Substitutions in a minibinder against a rhodanese domain-containing protein

A binder for this site faced a mixed surface, where hydrocarbon side chains lay among acids, bases and polar loops. It had to cover the nonpolar parts without depriving nearby polar groups of hydrogen-bonding partners. The target was a rhodanese domain-containing protein from Campylobacterota, possibly a single domain of it, and the binder had 63 residues in four helices. Every structure and binding outcome described here was computed rather than measured.

Target sequence: MKKITFFLYVAGSLLYAAPVLTAEVKELLIEAKSKVDGVTAADAYGSIDKNVIFIDARNPNEWEKGVIKTDKLVKISRGFLEIKYPKLILKKYTKEDHFIVYCTLEPRSIFAASKLKELGFTNVKYLKKGFKNWIKSDYPIAK

Starting binder sequence: DEYVKLLAEDAKKGPGMGDLLIMVLLNRGYTPKEILEIMKKYYDPNFEEHIKILEEVVKEEEQ

In silico complex, binder last:
């Protein structure tokens, strides 16, 4: 009886210690990644002059450290995408325009690209290896 | 609910996790007003900027 009680207590503590937000995000990421295509930094850079719009899906404090240098940049954090895209994207662009979404690495941009496709955007890709690799590869940024 | 409390408490563990909390709650069908109430109820200093933005969103939707 005491060993069974100790086991139940340990199991209960492990359940409360489990990072439920992280676990749910991991499951959502698997599904989102199956729905979207990525582009390399080289291909994204080559597209800057071809009417491609970049979406920075990072948080505002990350934008202050630099953004991809392009005349067509939209800044919307992933968490506010569903709320803000009508005002921040659709006032200037259409759902049929070509978009490349990026974040620091990949997960936020994969979620953002997948969500935009769900919202009827027809030409959305994410930046493989993110802004970190863009900087590491010495592509242009603006501050 | 108890699961939402666990999500919110987990979101306090690092900068930027408030953004993921908002994403998850939106995916579960919560409105901006409901998310604002959740983030205020389980407040953390890391949520302050998110709360300010949500307050503006909710104010605009009520107009």
């Amino acid at each position: 009886m005491k060993k069974i009680t100790f086991f139940l207590y340990v199991a209960g503590s492990l359940l409360y210690a489990a990072p439920v937000l992280t676990a749910e995000v991991k499951e959502l990421l698997i599904e989102a990644k199956s729905k979207v295509d990525g582009v390399t930094a080289a291909d994204a850079y080559g597209s800057i002059d071809k009417n491609v719009i970049f979406i920075d899906a990072r948080n505002p404090n990350e934008w202050e450290k630099g953004v991809i240098k392009t005349d067509k940049l939209v800044k919307i954090s992933r968490g506010f995408l569903e709320i803000k895209y009508p005002k921040l994207i659709l006032k200037k662009y259409t759902k049929e325009d070509h978009f490349i979404v990026y974040c620091t690495l990949e997960p936020r941009s994969i979620f953002a690209a997948s969500k935009l496709k769900e919202l009827g955007f027809t030409n959305v890709k994410y930046l493989k290896k993110g802004f970190k690799n863009w900087i590491k590869s010495d592509y242009p940024i603006a501050k | 609910d108890e699961y939402v409390k666990l999500l919110a408490e987990d979101a306090k563990k690092g900068p930027g996790m408030g953004d993921l909390l908002i994403m998850v709650l939106l995916n579960r069908g919560y409105t901006p007003k409901e998310i604002l109430e959740i983030m205020k109820k389980y407040y953390d200093p890391n949520f302050e900027e998110h709360i300010k933005i949500l307050e503006e969103v909710v104010k605009e939707e009520e107009q």

In the starting model, binder helix 1 lay against target P19, V20, L21 and E24. Helix 2 stretched from target L21 to the S77–F80 loop and I83, and helix 4 met target F80, I83 and K87. Each round made substitutions in the running best binder, initially the starting design, and was compared with it.

Round 1. M17→D/N27→D weakened predicted binding, and the starting design was retained. Binder M17, in helix 2, had rested against target L21, which the aspartate only grazed. Position 27 lost its faint contact with target L28, and binder D19 traded its hydrogen bond to target S77 for one to N59. A short, charged side chain was probably a poor neighbour for leucine, although the effects of the two substitutions could not be separated.

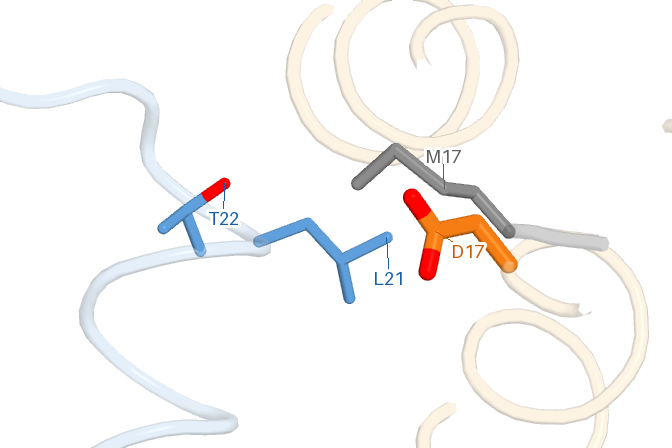
Binder M17→D near target L21 and T22, with the old side chain gray, the new one orange and target residues blue, as in all close-ups. Throughout, dashed lines are the polar contacts of just the one model drawn; some don't hold up in repeat predictions, and the text doesn't count them.

Round 2. With N27→T alone, predicted binding was weaker, so the substitution was dropped. The asparagine had only brushed target L28, and threonine made no stable contact. So small a difference at the interface did not readily explain the result.

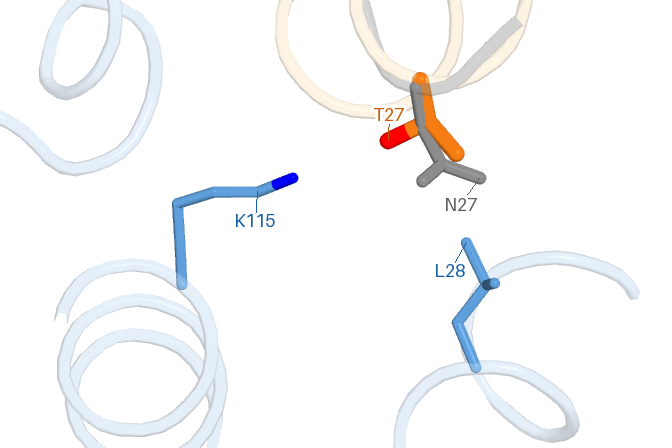
Binder N27→T with target L28 and K115.

Round 3. E49→Q strengthened predicted binding and became the running best. The glutamate, in binder helix 4, had lacked a consistent partner, whereas glutamine lay against target N59 and hydrogen-bonded to the backbone of N61. An amide can donate hydrogen bonds as well as accept them, and is cheaper to remove from water than a carboxylate, which plausibly suited this polar patch. The gain came despite binder D19 losing its bond to target S77 and binder L26 losing contact with target E82.

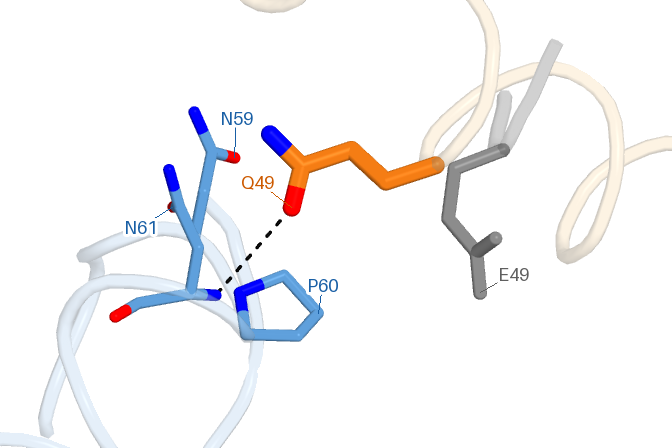
Binder E49→Q with target N59, P60 and N61.

Round 4. G16→S/H50→F gave stronger predicted binding and was carried forward. Binder H50, in helix 4, had packed against target F80. Phenylalanine kept that contact and extended to target N59, from which binder Q49 withdrew. Serine at 16 only skimmed target N59, E62 and R108, where glycine had skimmed N59. A nonpolar ring beside F80 was an attractive explanation, but neither substitution was tested by itself.

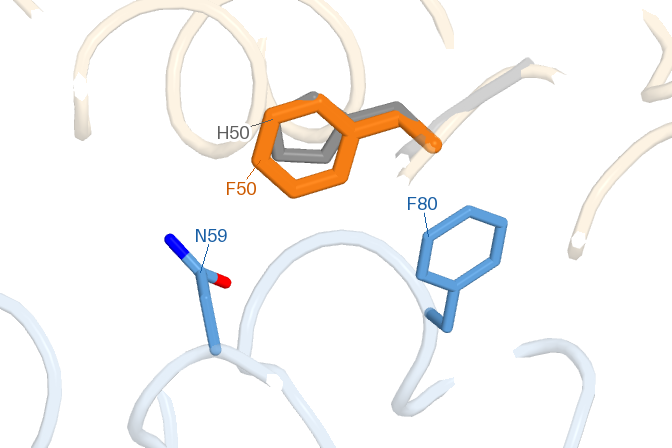
Binder H50→F with target N59 and F80.

Round 5. Predicted binding was much weaker after Y3→D/I22→V/L26→F/F50→V, and none was kept. Binder Y3, in helix 1, had covered target V20 and hydrogen-bonded to E24; aspartate did neither. Valine at 50 touched target F80 but no longer N59. Binder V22 still met target G79 and F80, and F26 still met I83, although binder P32 lost contact with I83. New contacts elsewhere did not compensate. Removing two aromatic rings may have been costly, but no single cause was isolated.

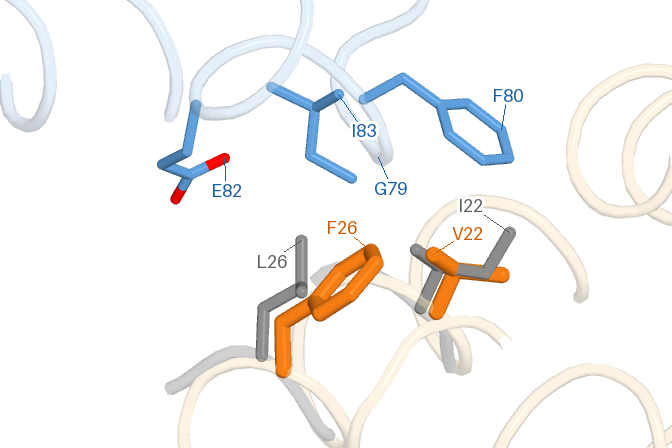
Binder L26→F and I22→V with target G79, F80, E82 and I83.

Round 6. F50→G sharply weakened predicted binding and was discarded. The phenylalanine had spanned target N59 and F80, and without it the binder could not be placed reliably on the target. Glycine offers no side chain for packing and also destabilizes helices, so both the interface and helix 4 may have suffered.

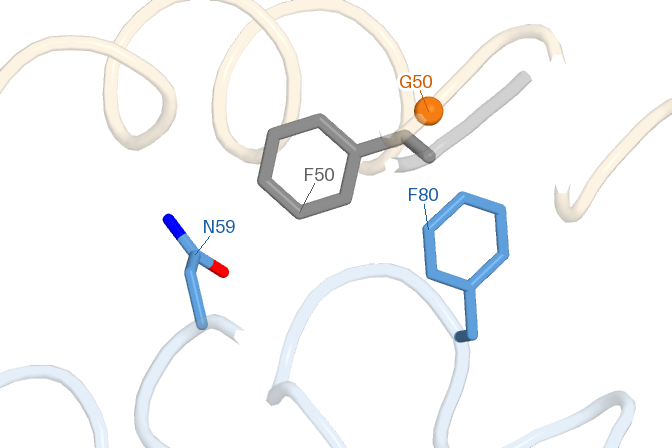
Binder F50→G with target N59 and F80.

Round 7. D19→P also left predicted binding much weaker, and the running best stood. Binder D19, in helix 2, had lain against target N59 and R78 while hydrogen-bonding to the backbone of G79. Proline retained only the N59 contact. The short carboxylate appeared well matched to the loop, where it could accept a backbone hydrogen bond near an arginine. Proline cannot do this with its side chain and may also have strained the helix.

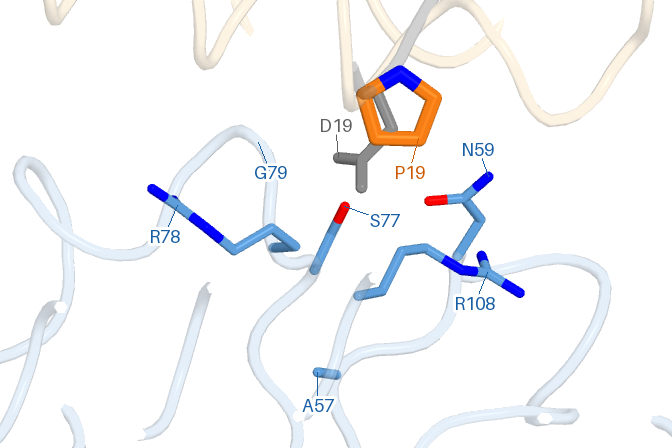
Binder D19→P with target A57, N59, S77, R78, G79 and R108.

Round 8. L54→P caused a large fall in predicted binding and was rejected. Binder L54 had been part of the nonpolar group around target F80, and the variant had no dependable docked arrangement. Proline lacks the backbone hydrogen needed within a helix, so distortion of helix 4 may have mattered as much as the missing leucine.

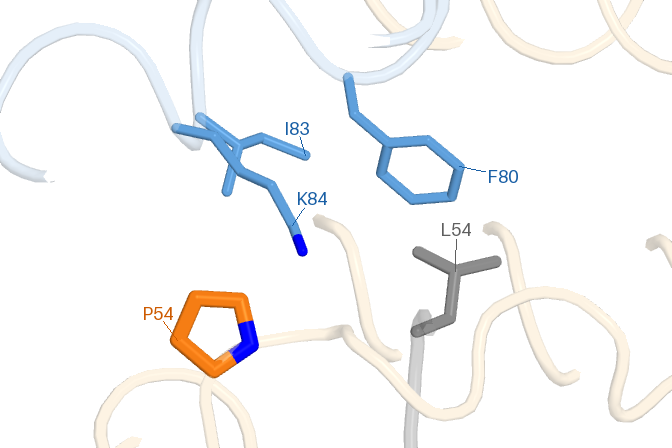
Binder L54→P, overlaid on the earlier design's pose, with target F80, I83 and K84.

Round 9. For D19→E/L26→E/L54→M/E60→R, predicted binding was far weaker, and the set was abandoned. Previously, binder D19 had engaged the target's G79 backbone, L26 had covered target I83 and L54 had met target F80. Binder E60 had by then lost its initial salt bridge to target K87. The variant's position was too uncertain for new contacts to be assigned. Placing a charge beside I83 and lengthening the acid at 19 were both possible causes.

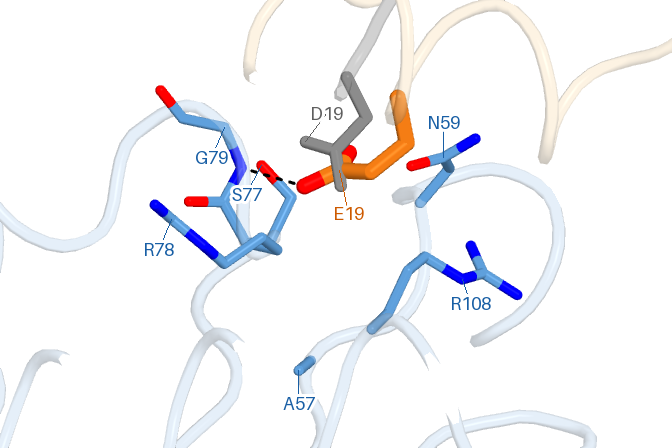
Binder D19→E with target A57, N59, S77, R78, G79 and R108.

Round 10. D10→T/K13→F/M23→S/N27→L greatly weakened predicted binding and was not adopted. Binder D10, in helix 1, had touched target P19 and L21 and hydrogen-bonded to the backbone of V20, L21 and T22. Binder M23 had packed against target R78 and F111, while K13 and N27 had little or no contact. No trustworthy complex emerged. Losing the carboxylate or the long methionine could each have been responsible.

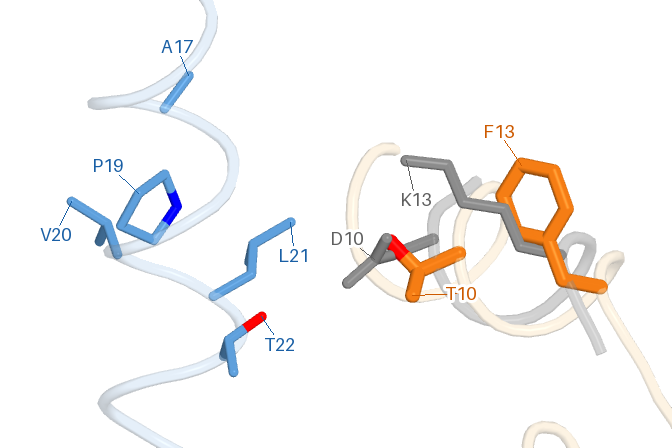
Binder D10→T and K13→F with target A17, P19, V20, L21 and T22.

Round 11. L7→F made predicted binding weaker, so leucine stayed. Phenylalanine touched target V20 and L21 just as leucine had, but binder Y3, one helical turn away, lost its packing on V20 and its hydrogen bond to target E24. The bulky, rigid ring seemed to preserve its own contacts at its neighbour's expense.

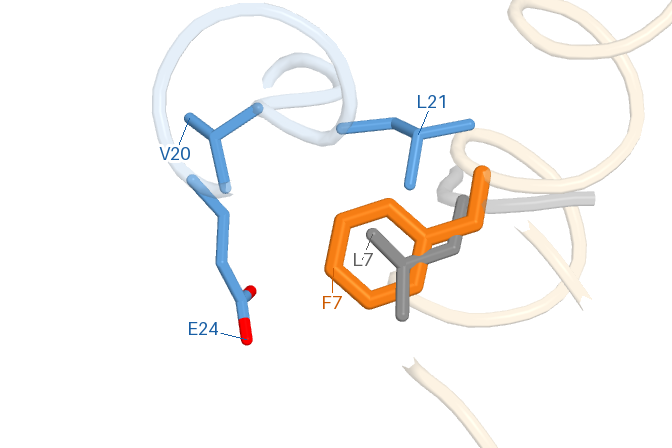
Binder L7→F with target V20, L21 and E24.

Round 12. Stronger predicted binding followed D10→E, which joined the running best. Glutamate preserved the packing against target P19 and L21 and the hydrogen bonds to the V20–T22 backbone, and added a bond to the T22 side chain. Its extra methylene probably let the carboxylate reach the threonine hydroxyl while still serving the backbone amides. Elsewhere, binder Q49 gained a hydrogen bond to the side chain of target N61.

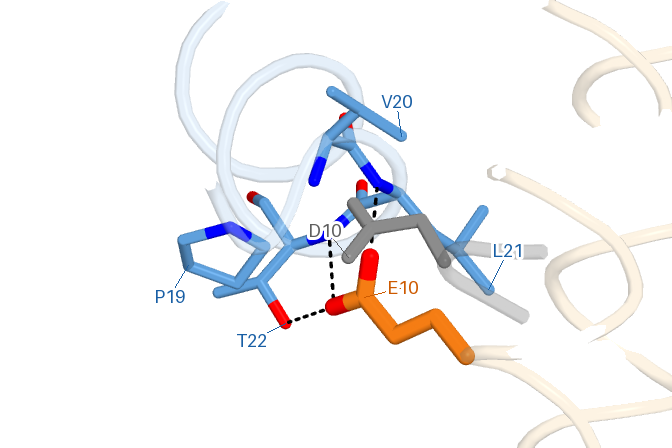
Binder D10→E with target P19, V20, L21 and T22.

Round 13. R28→M weakened predicted binding and was set aside. Binder R28, in helix 2, had formed a salt bridge with target E24, whereas methionine found no lasting partner. As the two side chains are both long and flexible, the missing positive charge was the likeliest explanation.

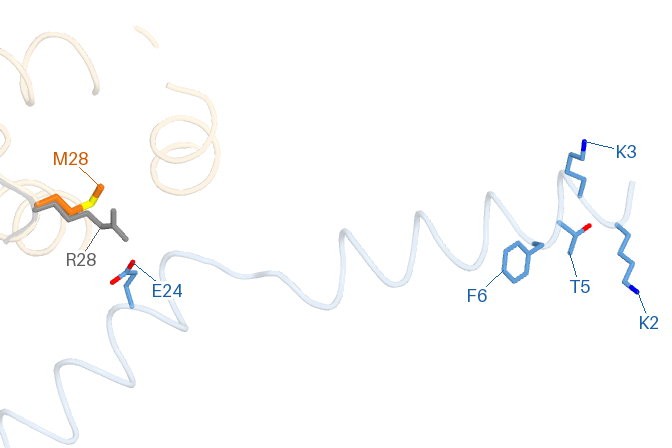
Binder R28→M with target K2, K3, T5, F6 and E24.

Round 14. L7→M left predicted binding essentially unchanged, and the running best kept its leucine. Methionine held the contact with target L21 but gave up V20. Unlike phenylalanine, it cost binder Y3 no contacts, suggesting that a flexible nonpolar chain was easier to accommodate here than a ring.

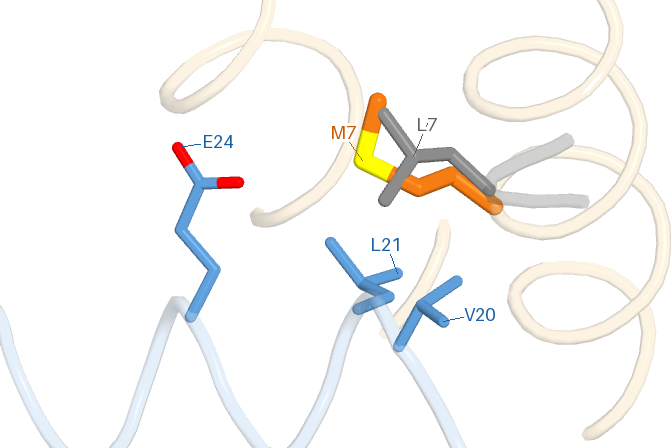
Binder L7→M with target V20, L21 and E24.

Round 15. D19→E/F50→Y produced much weaker predicted binding, and both were dropped. Binder E19 still bonded to the backbone of target G79 and added hydrogen bonds to N59 and the R78 backbone, but no longer packed against N59 or R78. Binder Y50 kept target F80 and lost N59, while binder Q49 lost its hydrogen bonds to target N61. The longer acid, the added hydroxyl or both may have unsettled the fit around N59. New hydrogen bonds at one position did not ensure a better interface.

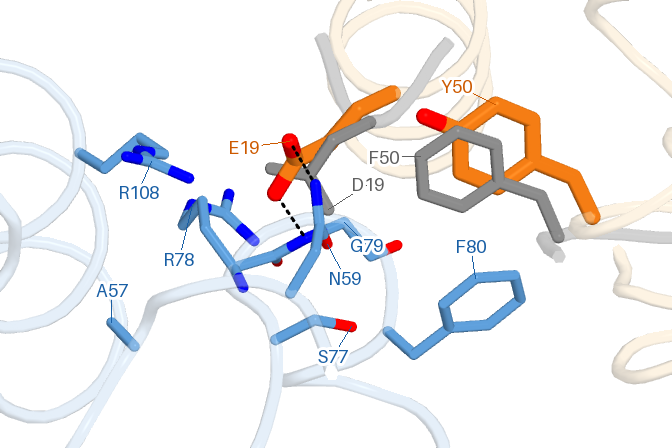
Binder D19→E and F50→Y with target A57, N59, S77, R78, G79, F80 and R108.

Round 16. Predicted binding weakened with Y3→A, and tyrosine was retained. Alanine, like aspartate in round 5, lost both the packing against target V20 and the hydrogen bond to E24. This single substitution supported a dual role for tyrosine, with the ring covering a nonpolar side chain and the hydroxyl pairing with an acid.

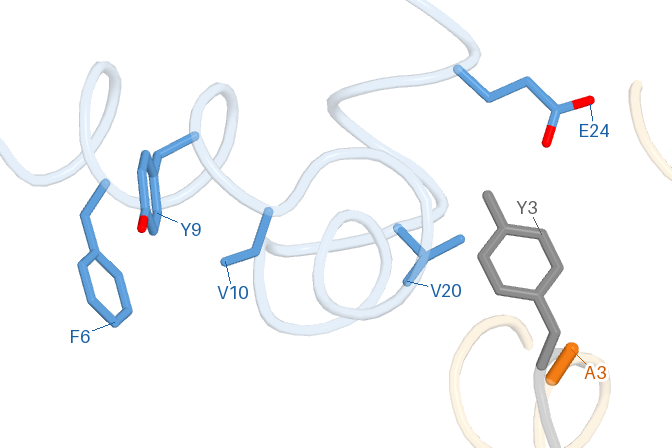
Binder Y3→A with target F6, Y9, V10, V20 and E24.

Round 17. S16→H/N27→R/R28→K/Q49→E yielded weaker predicted binding and was not carried forward. Binder H16 turned faint contacts into a hydrogen bond to target N59 and packing against E62. Binder R27 lay on target L28 and formed a salt bridge with E31, but approached the like-charged K115. Binder K28 preserved the salt bridge to target E24. Binder E49 touched target P60 but lost the glutamine's bonds to N61. That reversal of round 3 probably contributed, though repulsion at 27 may have too.

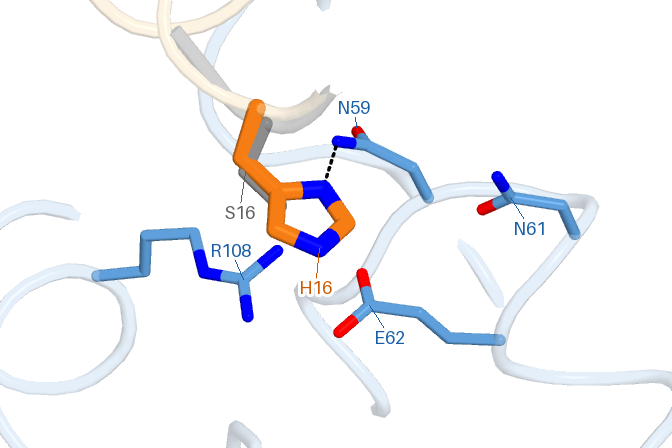
Binder S16→H with target N59, N61, E62 and R108.

Round 18. L7→M/M39→F/D44→S/V57→I strengthened predicted binding and became the running best. In helix 4, binder V57 had touched only target I83, whereas isoleucine also reached F80 and K84. Binder M7 again kept target L21 and lost V20, and binder L21 gained contact with target L21. Positions 39, in helix 3, and 44, in a loop, had no persistent target contact before or after. Since L7→M alone had been neutral, fuller packing at 57 was a plausible cause, but indirect effects from 39 and 44 could not be excluded.

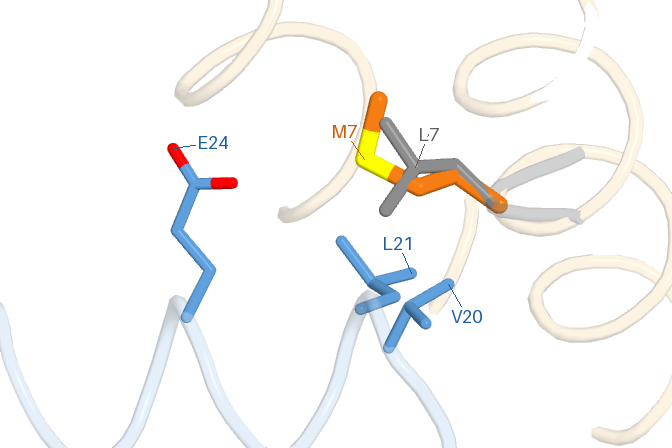
Binder L7→M with target V20, L21 and E24.

Round 19. E34→Q made no appreciable difference to predicted binding and was not kept. Neither side chain at this helix 3 position engaged the target consistently, so the amide exchange that had helped at 49 apparently had nothing to act on.

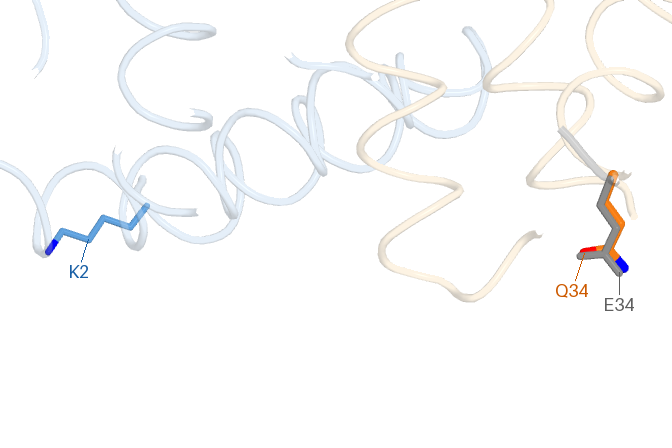
Binder E34→Q with target K2.

The best design overall came from round 18 and carried L7→M/D10→E/G16→S/M39→F/D44→S/E49→Q/H50→F/V57→I. Its predicted binding was much stronger than that of the starting design, and its interface was modelled with confidence.

Final binder sequence: DEYVKLMAEEAKKGPSMGDLLIMVLLNRGYTPKEILEIFKKYYSPNFEQFIKILEEIVKEEEQ

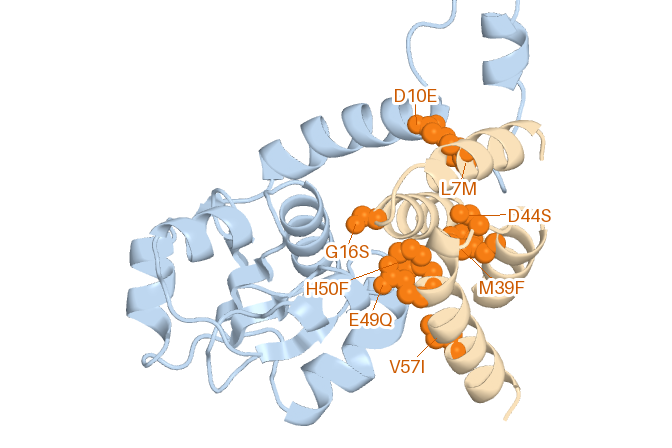
The whole final complex, with the target pale blue, the binder pale orange and side chains that differ from the start shown as orange spheres.

The predictions favored a nonpolar cluster around target F80 and I83, supplied by binder I22, L26, F50, I53, L54 and I57, with phenylalanine at 50 also reaching target N59. Around target V20 and L21, they favored tyrosine at binder position 3 and leucine or methionine at 7. Binder L20 and M23 covered target F111 in the final model, although their individual contributions were not tested.

At the polar contacts, the predictions favored glutamate at binder position 10 for the target's V20–T22 backbone and T22 hydroxyl, and the shorter aspartate at 19 for the G79 backbone. They also favored glutamine at 49 for target N61 and a positive charge at 28 for target E24. The choices to avoid, on this computed evidence, were proline at 19 or 54, glycine at 50, phenylalanine at 7, threonine at 27 and loss of the ring at 3 or the charge at 28. Glutamate at 19 and acids at 17 or 26 also appeared unfavorable, though they were tried only alongside other substitutions.